Designing a nanobody against a HigA family antidote protein

The target is a bacterial HigA family addiction module antidote protein, the antitoxin of a toxin-antitoxin pair.

Target sequence: MRQVRSSNANRTLTRRPTTPGEILSEEFLRPLRMTQKQLADHLGCDVKVVNRIVNGRTSVTAEMALRLAASFRTTPEFWLNAQKAVDLYDARARVRRLPRPLRLAS

Starting nanobody sequence: QLQLVESGGGLVQAGGSLRLSCTASGRAHTMGWFRQGPGKEREFVALIFGLSGSTYYADSVKGRFTISRDNAKNTLYLQMNSLKSEDTAVYYCAAAKIPALLMEDYDYWGKGTRVTVSS

Modelled complex:
């Protein structure tokens, strides 16, 4: 399997990945005409919790991924993979030099 | 109501490439590709959302397959590179008017196009 998808092959100026909050807002709430308050009520949490996720101020945790998956008929991995992508992107911007591979004996 | 017609399937050597097309008679929010290999259940391959154009791939095809969409032509594409014998399947175009990841939430299906990858 190729390590880089064809759509990613030549990206030297790649945009930050869409966050799980952006996906939630743009691909779920907006098309379903659902407000953040309505989702929060369904989840049994304060609307500020949903707002922080939508705005990318709070990461999607495993517990929240399970609740979103149940609510929207996705997998929990859908949300966690979106979070992982943005987390790695952000981390790469902070880490200037990676350690060299360990020299492992055979 | 919404009709989907796949094309582009065929016989290809392992390591080769193939591009599938799906022409839709109208618009949908989520479009995707599913496949059914011999003796297997139909499985998810890739999807694309209508608003952001965000994509999601099955792990088995990530990095090798690319889904894309031409909204002006109402056409969905699947570019398949580095094909393997396990990619042999009938490939189905599917669409939903809602955001959908689960097969059961896709309301519209094409008849499928066969892809055979020979070693």
């Amino acid at each position: 399997m190729r390590q880089v998808r064809s759509s990613n092959a030549n990206r030297t100026l790649t945009r930050r990945p869409t966050t799980p909050g952006e996906i939630l807002s743009e691909e779920f709430l907006r098309p379903l005409r659902m407000t953040q308050k309505q989702l929060a009520d369904h989840l049994g949490c304060d609307v500020k919790v949903v707002n922080r996720i939508v705005n990318g101020r709070t990461s999607v945790t495993a517990e929240m991924a399970l609740r979103l998956a149940a609510s929207f008929r996705t997998t929990p991995e859908f949300w966690l993979n979106a979070q992982k992508a943005v987390d790695l992107y952000d981390a790469r911007a902070r880490v200037r030099r990676l350690p060299r591979p360990l020299r492992l004996a055979s | 109501q919404l009709q989907l017609v796949e094309s582009g399937g065929g016989l290809v050597q392992a390591g080769g490439s193939l591009r599938l097309s799906c022409t839709a008679s109208g618009r949908a929010h989520t479009m995707g590709w599913f496949r059914q290999g011999p003796g297997k259940e139909r499985e998810f391959v890739a999807l694309i959302f209508g608003l952001s154009g965000s994509t999601y791939y099955a792990d088995s095809v990530k990095g090798r397959f690319t889904i894309s969409r031409d909204n002006a032509k109402n056409t969905l594409y699947l570019q398949m590179n580095s094909l393997k014998s396990e990619d042999t399947a009938v490939y189905y175009c599917a669409a939903a008017k809602i955001p959908a990841l689960l097969m059961e939430d896709y309301d519209y299906w094409g008849k499928g196009t066969r892809v055979t990858v020979s070693s």

The site spans two largely helical stretches of the target. One includes acidic Glu22, Glu26 and Glu27, basic Arg30, and nonpolar Ile23, Phe28, Pro31 and Leu32. The other runs from a loop carrying Arg73, Thr74 and Thr75 into a helix carrying Phe78 and Asn81.

Residues are numbered sequentially along each chain, not by an antibody scheme. All structures and binding changes here are computed predictions, not laboratory measurements. Each design mutates the template, meaning the best binder so far.

What happens when the starting binder receives Leu51Arg?

Result: Predicted affinity is much higher. Leucine rests against the target's Pro31. Arginine keeps that contact, reaches target Glu26 and Arg30, and forms a salt bridge with Glu26 and a hydrogen bond to its backbone. Its own backbone bonds to target Glu27. Polar engagement of this acidic patch probably outweighs the like charge of nearby Arg30. This design becomes the template.

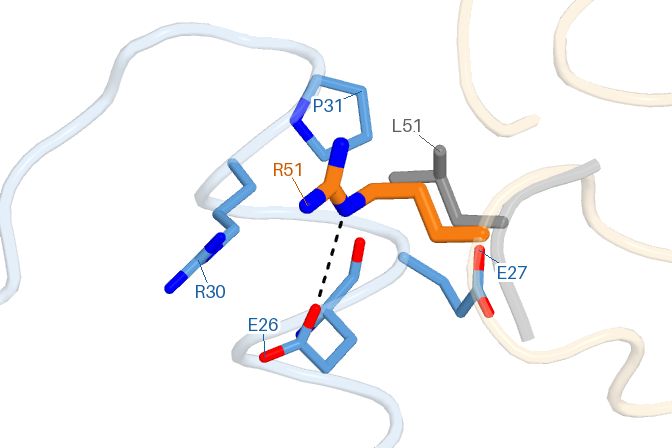
Leu51Arg, with the old side chain in gray, the new one in orange, and target Glu26, Glu27, Arg30 and Pro31 in blue. The close-ups each come from a single predicted structure, whose polar contacts are dashed; the text goes by what most predictions agree on, which may be fewer bonds.

What do Ser52Arg and Leu101Asn do together?

Result: Predicted affinity is about the same. Arg52 gives up serine's side-chain hydrogen bond to target Glu27 but keeps the backbone bond and touches Glu26. Asn101 meets target Thr74 and Phe78 as leucine does, adding a hydrogen bond to the backbone of Thr75. Gains and losses may cancel, and the template stays.

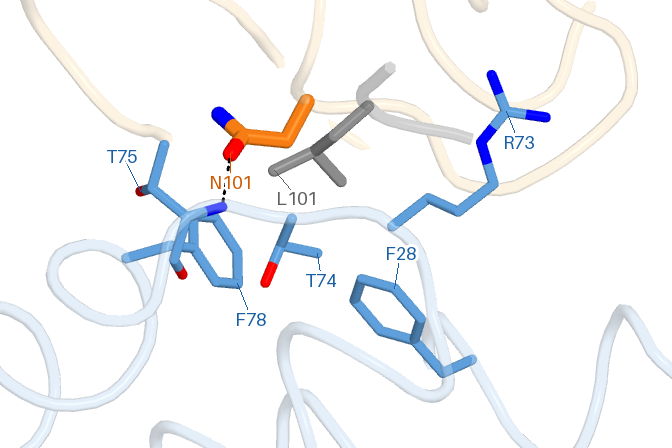
Leu101Asn among target Phe28, Arg73, Thr74, Thr75 and Phe78.

How does the binder respond to Phe49Tyr with Gly50Leu?

Result: The pair gives much lower predicted affinity. Tyr49 retains phenylalanine's contacts with target Glu27, Phe28 and Phe78. Gly50 grazes Glu27, whereas leucine finds no stable partner. The binder also loses hydrogen bonds to Glu27 from His29 and the Arg51 backbone, suggesting that added bulk at either position disturbs its neighbors. Neither mutation is kept.

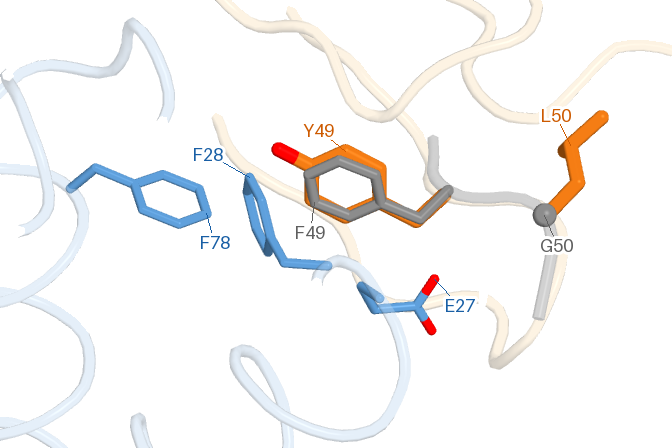
Phe49Tyr and Gly50Leu beside target Glu27, Phe28 and Phe78.

What about Arg51Lys with Ser52Tyr?

Result: Predicted affinity is much lower. Lysine stays near the positive charge of target Arg30 but lacks arginine's salt bridge and hydrogen bond to Glu26 and its packing against Arg30 and Pro31. Tyr52 touches target Glu26 but loses serine's side-chain bond to Glu27. Losing polar contacts at both positions may explain the drop. The template is unchanged.

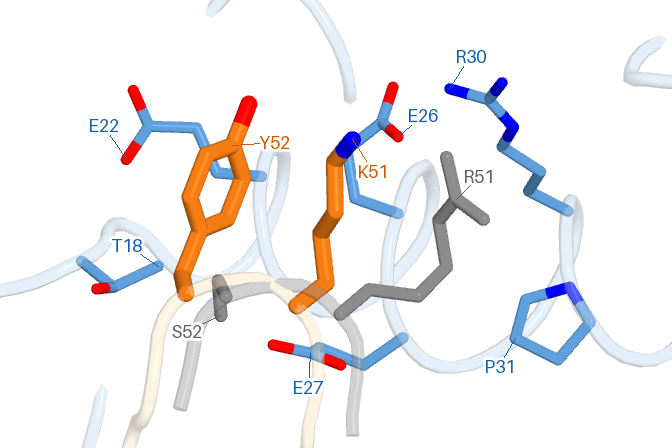
Arg51Lys and Ser52Tyr near target Glu22, Glu26, Glu27, Arg30 and Pro31.

What follows from His29Tyr and Asp105Trp?

Result: This design has much lower predicted affinity. In the template, His29 hydrogen-bonds to target Glu27 and lies against Pro31, while Asp105 forms a salt bridge with target Arg73. The mutant cannot be placed reliably on the target, so its contacts are unknown, although tryptophan has no charge with which to keep that bridge. Both mutations are dropped.

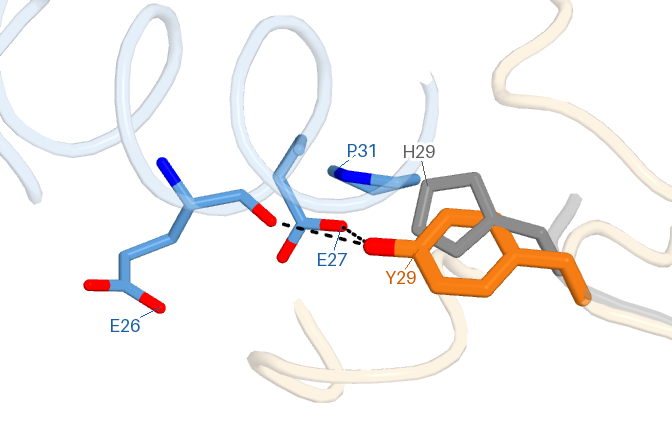
His29Tyr with target Glu26, Glu27 and Pro31.

What does Leu102Tyr do on its own?

Result: Predicted affinity comes out much lower. Leucine lies against target Arg73. Tyrosine does too, and also touches Thr74 and hydrogen-bonds to its backbone. These added contacts do not explain the loss. The template keeps Leu102.

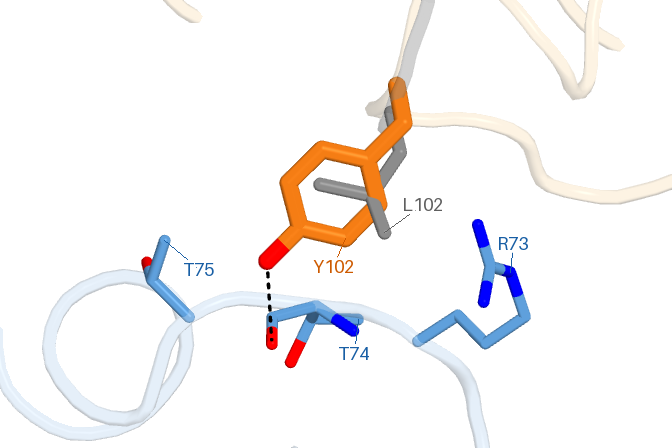
Leu102Tyr beside target Arg73, Thr74 and Thr75.

How does Tyr56Ser fare?

Result: Predicted affinity is lower. Both side chains touch target Phe78, but serine offers far less surface than an aromatic ring and probably covers it less well. The binder's Arg51 gains contact with target Glu27, evidently without compensating. Tyr56 stays.

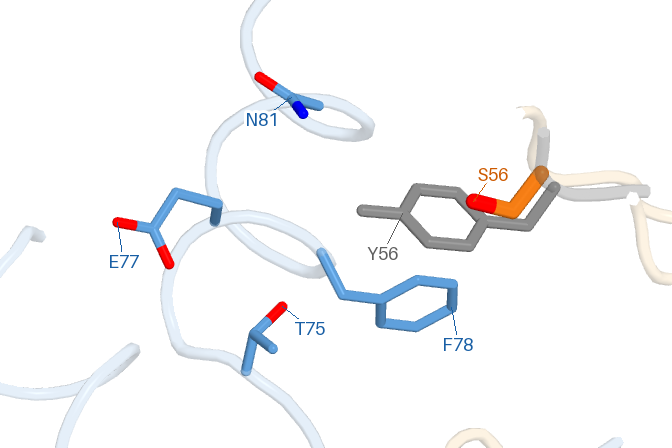
Tyr56Ser with target Thr75, Glu77, Phe78 and Asn81.

What happens with Gly50Ala and Tyr56Gln?

Result: Together they leave predicted affinity much lower. Alanine, like glycine, only brushes target Glu27, and Gln56 still meets target Phe78. Elsewhere, packing is lost between binder Arg51 and target Pro31, and between binder Asp105 and target Arg73. The missing ring may matter again, but its effect cannot be separated from that of Gly50Ala. Neither is carried forward.

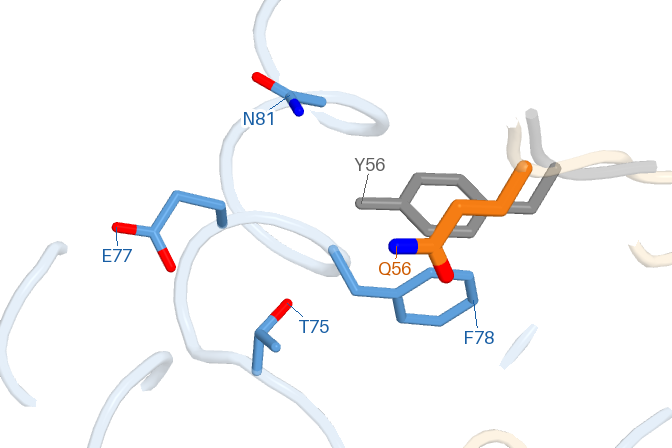
Tyr56Gln with target Thr75, Glu77, Phe78 and Asn81.

What is the effect of Ser54Arg?

Result: Predicted affinity is far lower. Serine sits just within reach of target Thr18, Ile23 and Glu27. With arginine, the modelled complex is too uncertain to assign contacts. A long, charged side chain may not fit here, despite the acidic residues nearby. The template stands.

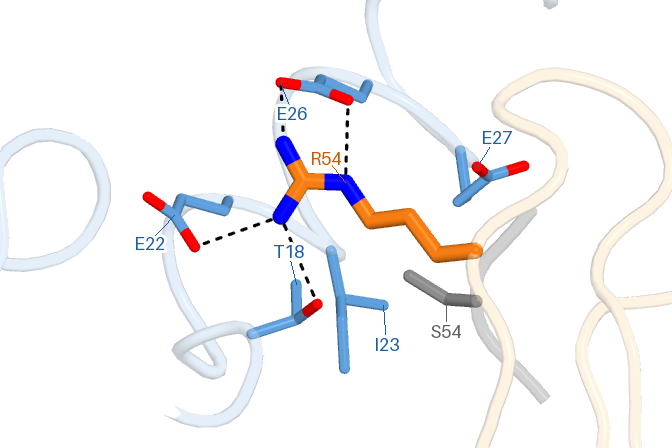
Ser54Arg with target Thr18, Glu22, Ile23, Glu26 and Glu27.

What do Ser54Ala and Ile98Leu bring?

Result: Predicted affinity is higher. Ala54 settles against target Thr18 and Ile23, which serine only skims, while Leu98 preserves isoleucine's contact with target Leu32. A small nonpolar group plausibly suits Ile23 better than a hydroxyl does, although either mutation could contribute. Both enter the template.

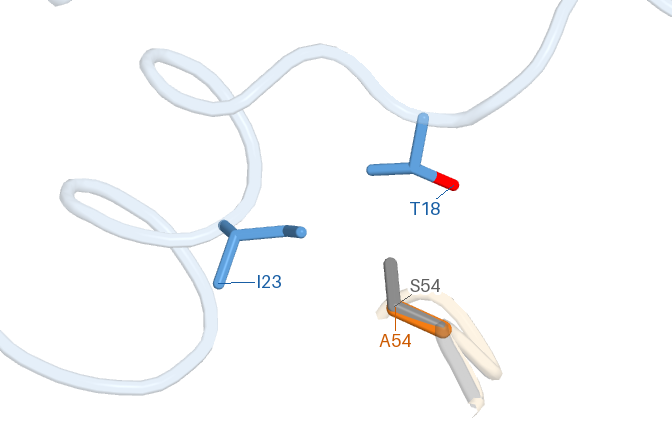
Ser54Ala beside target Thr18 and Ile23, with the old binder laid onto the new pose.

What if Arg51Gly is paired with Ser52Thr?

Result: Predicted affinity hardly changes. Gly51 keeps the backbone bond to target Glu27 but loses all of arginine's side-chain contacts, along with its closeness to the like-charged Arg30. Thr52 retains serine's hydrogen bonds and adds packing against target Thr18, Glu26 and Glu27, which may compensate. The salt bridge to Glu26 thus appears dispensable in this combination. The template remains as it is.

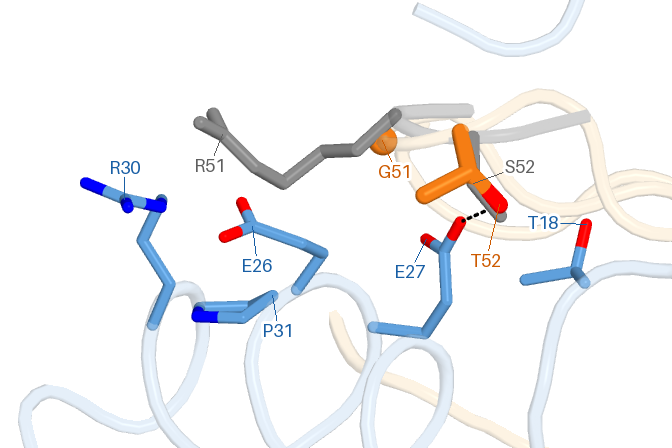
Arg51Gly and Ser52Thr among target Thr18, Glu26, Glu27, Arg30 and Pro31.

How do Tyr56Trp and Pro99Trp affect the binder?

Result: Its predicted affinity is much lower. Trp56 keeps contact with target Phe78 and adds Ala82. Trp99 retains proline's contacts with target Phe28 and Leu32, leaves Glu27, and reaches Phe72, bonding to its backbone. Meanwhile, binder His29, Phe49 and Arg51 lose interactions with target Glu27, Phe28 and Pro31, respectively. The large rings may make their new contacts by displacing established ones. Neither is kept.

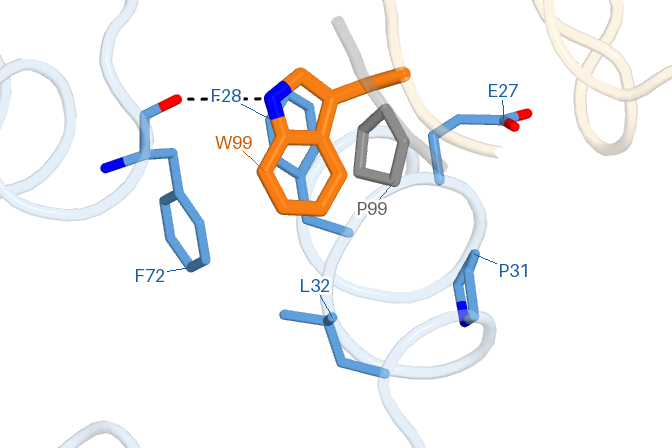
Pro99Trp among target Glu27, Phe28, Pro31, Leu32 and Phe72.

What comes of Ser52Ile with Leu101Val?

Result: The pair gives higher predicted affinity. Ile52 trades serine's side-chain hydrogen bond for packing against target Glu22, Glu26 and Glu27. Its backbone still bonds to Glu27, now joined by the backbones of binder Gly53 and Ala54. Val101 keeps leucine's contacts with target Thr74 and Phe78. A better fit of the binder loop around Glu27 is a plausible cause, though valine may also help. This design becomes the template.

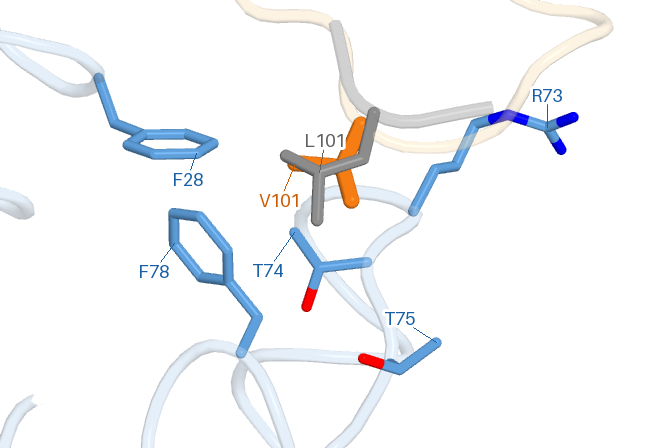
Leu101Val among target Phe28, Arg73, Thr74, Thr75 and Phe78.

What about Gly50Asn with Arg51Thr?

Result: Predicted affinity stays roughly level. Asn50, like glycine, scarcely reaches target Glu27. Thr51 loses the salt bridge and the packing against target Arg30 and Pro31, but keeps the other Glu26 contacts and adds a side-chain hydrogen bond to Glu27. That bond and relief from charge repulsion may balance the losses. The template is retained.

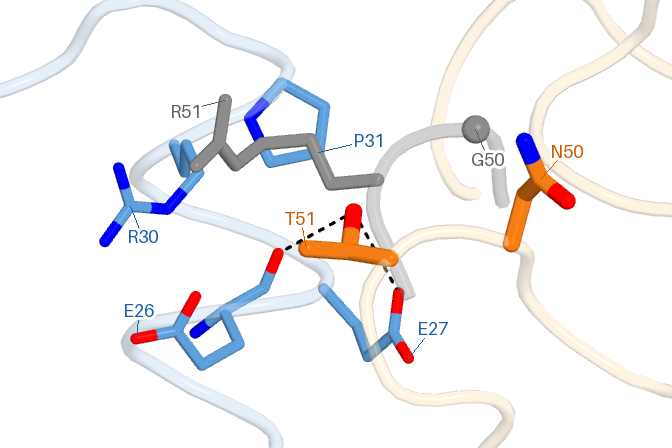
Arg51Thr and Gly50Asn near target Glu26, Glu27, Arg30 and Pro31.

How does a design with Ile52Ser and Pro99Ala compare?

Result: It is lower in predicted affinity. Ser52 regains its side-chain bond to target Glu27, but isoleucine's packing disappears, as does the backbone bond from binder Gly53. Ala99 touches only target Phe28, whereas proline also covers Pro31 and Leu32. Thinner packing at either position could be responsible. Ile52 and Pro99 stay.

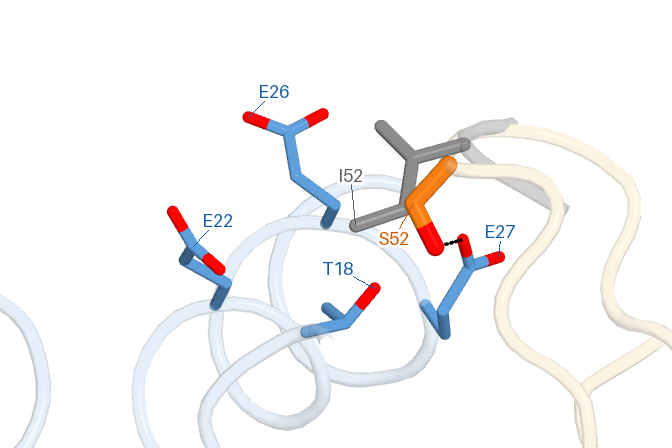
Ile52Ser beside target Thr18, Glu22, Glu26 and Glu27.

What happens when His29Leu accompanies Arg51Asp?

Result: Predicted affinity is lower. Leu29 still meets target Pro31 but loses histidine's contacts with Glu27. Of arginine's interactions, Asp51 keeps only the backbone bond to target Glu27, and it places a negative charge beside that glutamate. Repulsion and lost contacts may both contribute. Neither mutation is adopted.

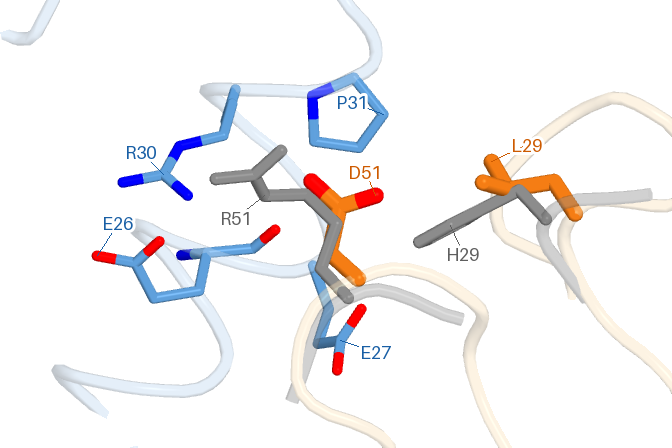
Arg51Asp and His29Leu near target Glu26, Glu27, Arg30 and Pro31.

What do Pro99Trp and Asp105Asn do together?

Result: They give lower predicted affinity. Trp99 again reaches target Phe72 but loses proline's contact with Pro31. Neutral Asn105 cannot keep aspartate's salt bridge and only grazes target Arg73. Bulk, lost charge or both may account for the decline, and the template is unchanged.

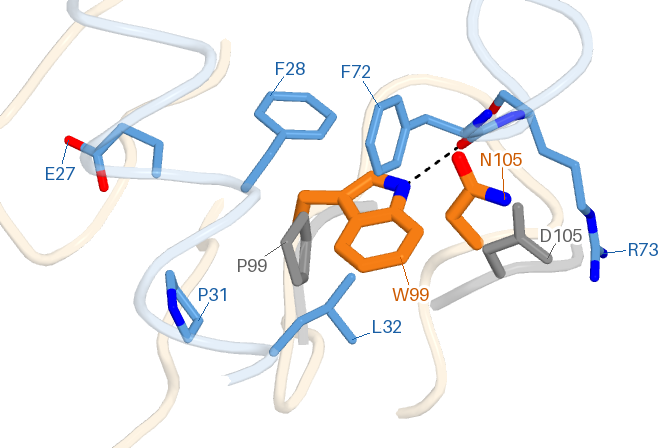
Pro99Trp and Asp105Asn with target Phe28, Pro31, Leu32, Phe72 and Arg73.

The best design overall carries Leu51Arg, Ser52Ile, Ser54Ala, Ile98Leu and Leu101Val. Its predicted affinity is much higher than that of the starting binder, and its interface is modelled with confidence.

Final nanobody sequence: QLQLVESGGGLVQAGGSLRLSCTASGRAHTMGWFRQGPGKEREFVALIFGRIGATYYADSVKGRFTISRDNAKNTLYLQMNSLKSEDTAVYYCAAAKLPAVLMEDYDYWGKGTRVTVSS

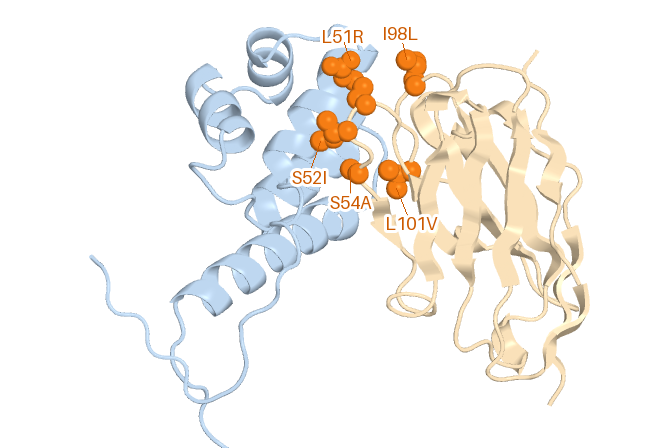
The whole final complex, with the target in pale blue, the binder in pale orange, and side chains that differ from the start as orange spheres.

What does this target want from a binder? The predictions favor a loop at binder positions 51 to 54 whose backbone hydrogen-bonds to target Glu27. Arginine at 51, paired with target Glu26, is strongly preferred to leucine, although glycine alongside Thr52, or threonine alongside Asn50, does about as well. Isoleucine at 52, lying along the target's glutamates, and a small alanine at 54, against target Ile23, each belong to a favorable pair of mutations.

Around that loop, the predictions favor aromatic Phe49 and Tyr56 against target Phe78, His29 against target Glu27 and Pro31, and moderately sized nonpolar side chains at binder positions 98, 99, 101 and 102. The best design also keeps acidic Glu104 and Asp105 paired with target Arg73.

The clearest binder changes to avoid are arginine at 54, serine at 56 and tyrosine at 102, each of which lowers predicted affinity alone. Paired mutations also argue, less directly, against tryptophan at 99, aspartate at 51, tyrosine at 49 with leucine at 50, and replacing His29 or Asp105. Extra contacts from a larger ring do not by themselves mean higher predicted affinity.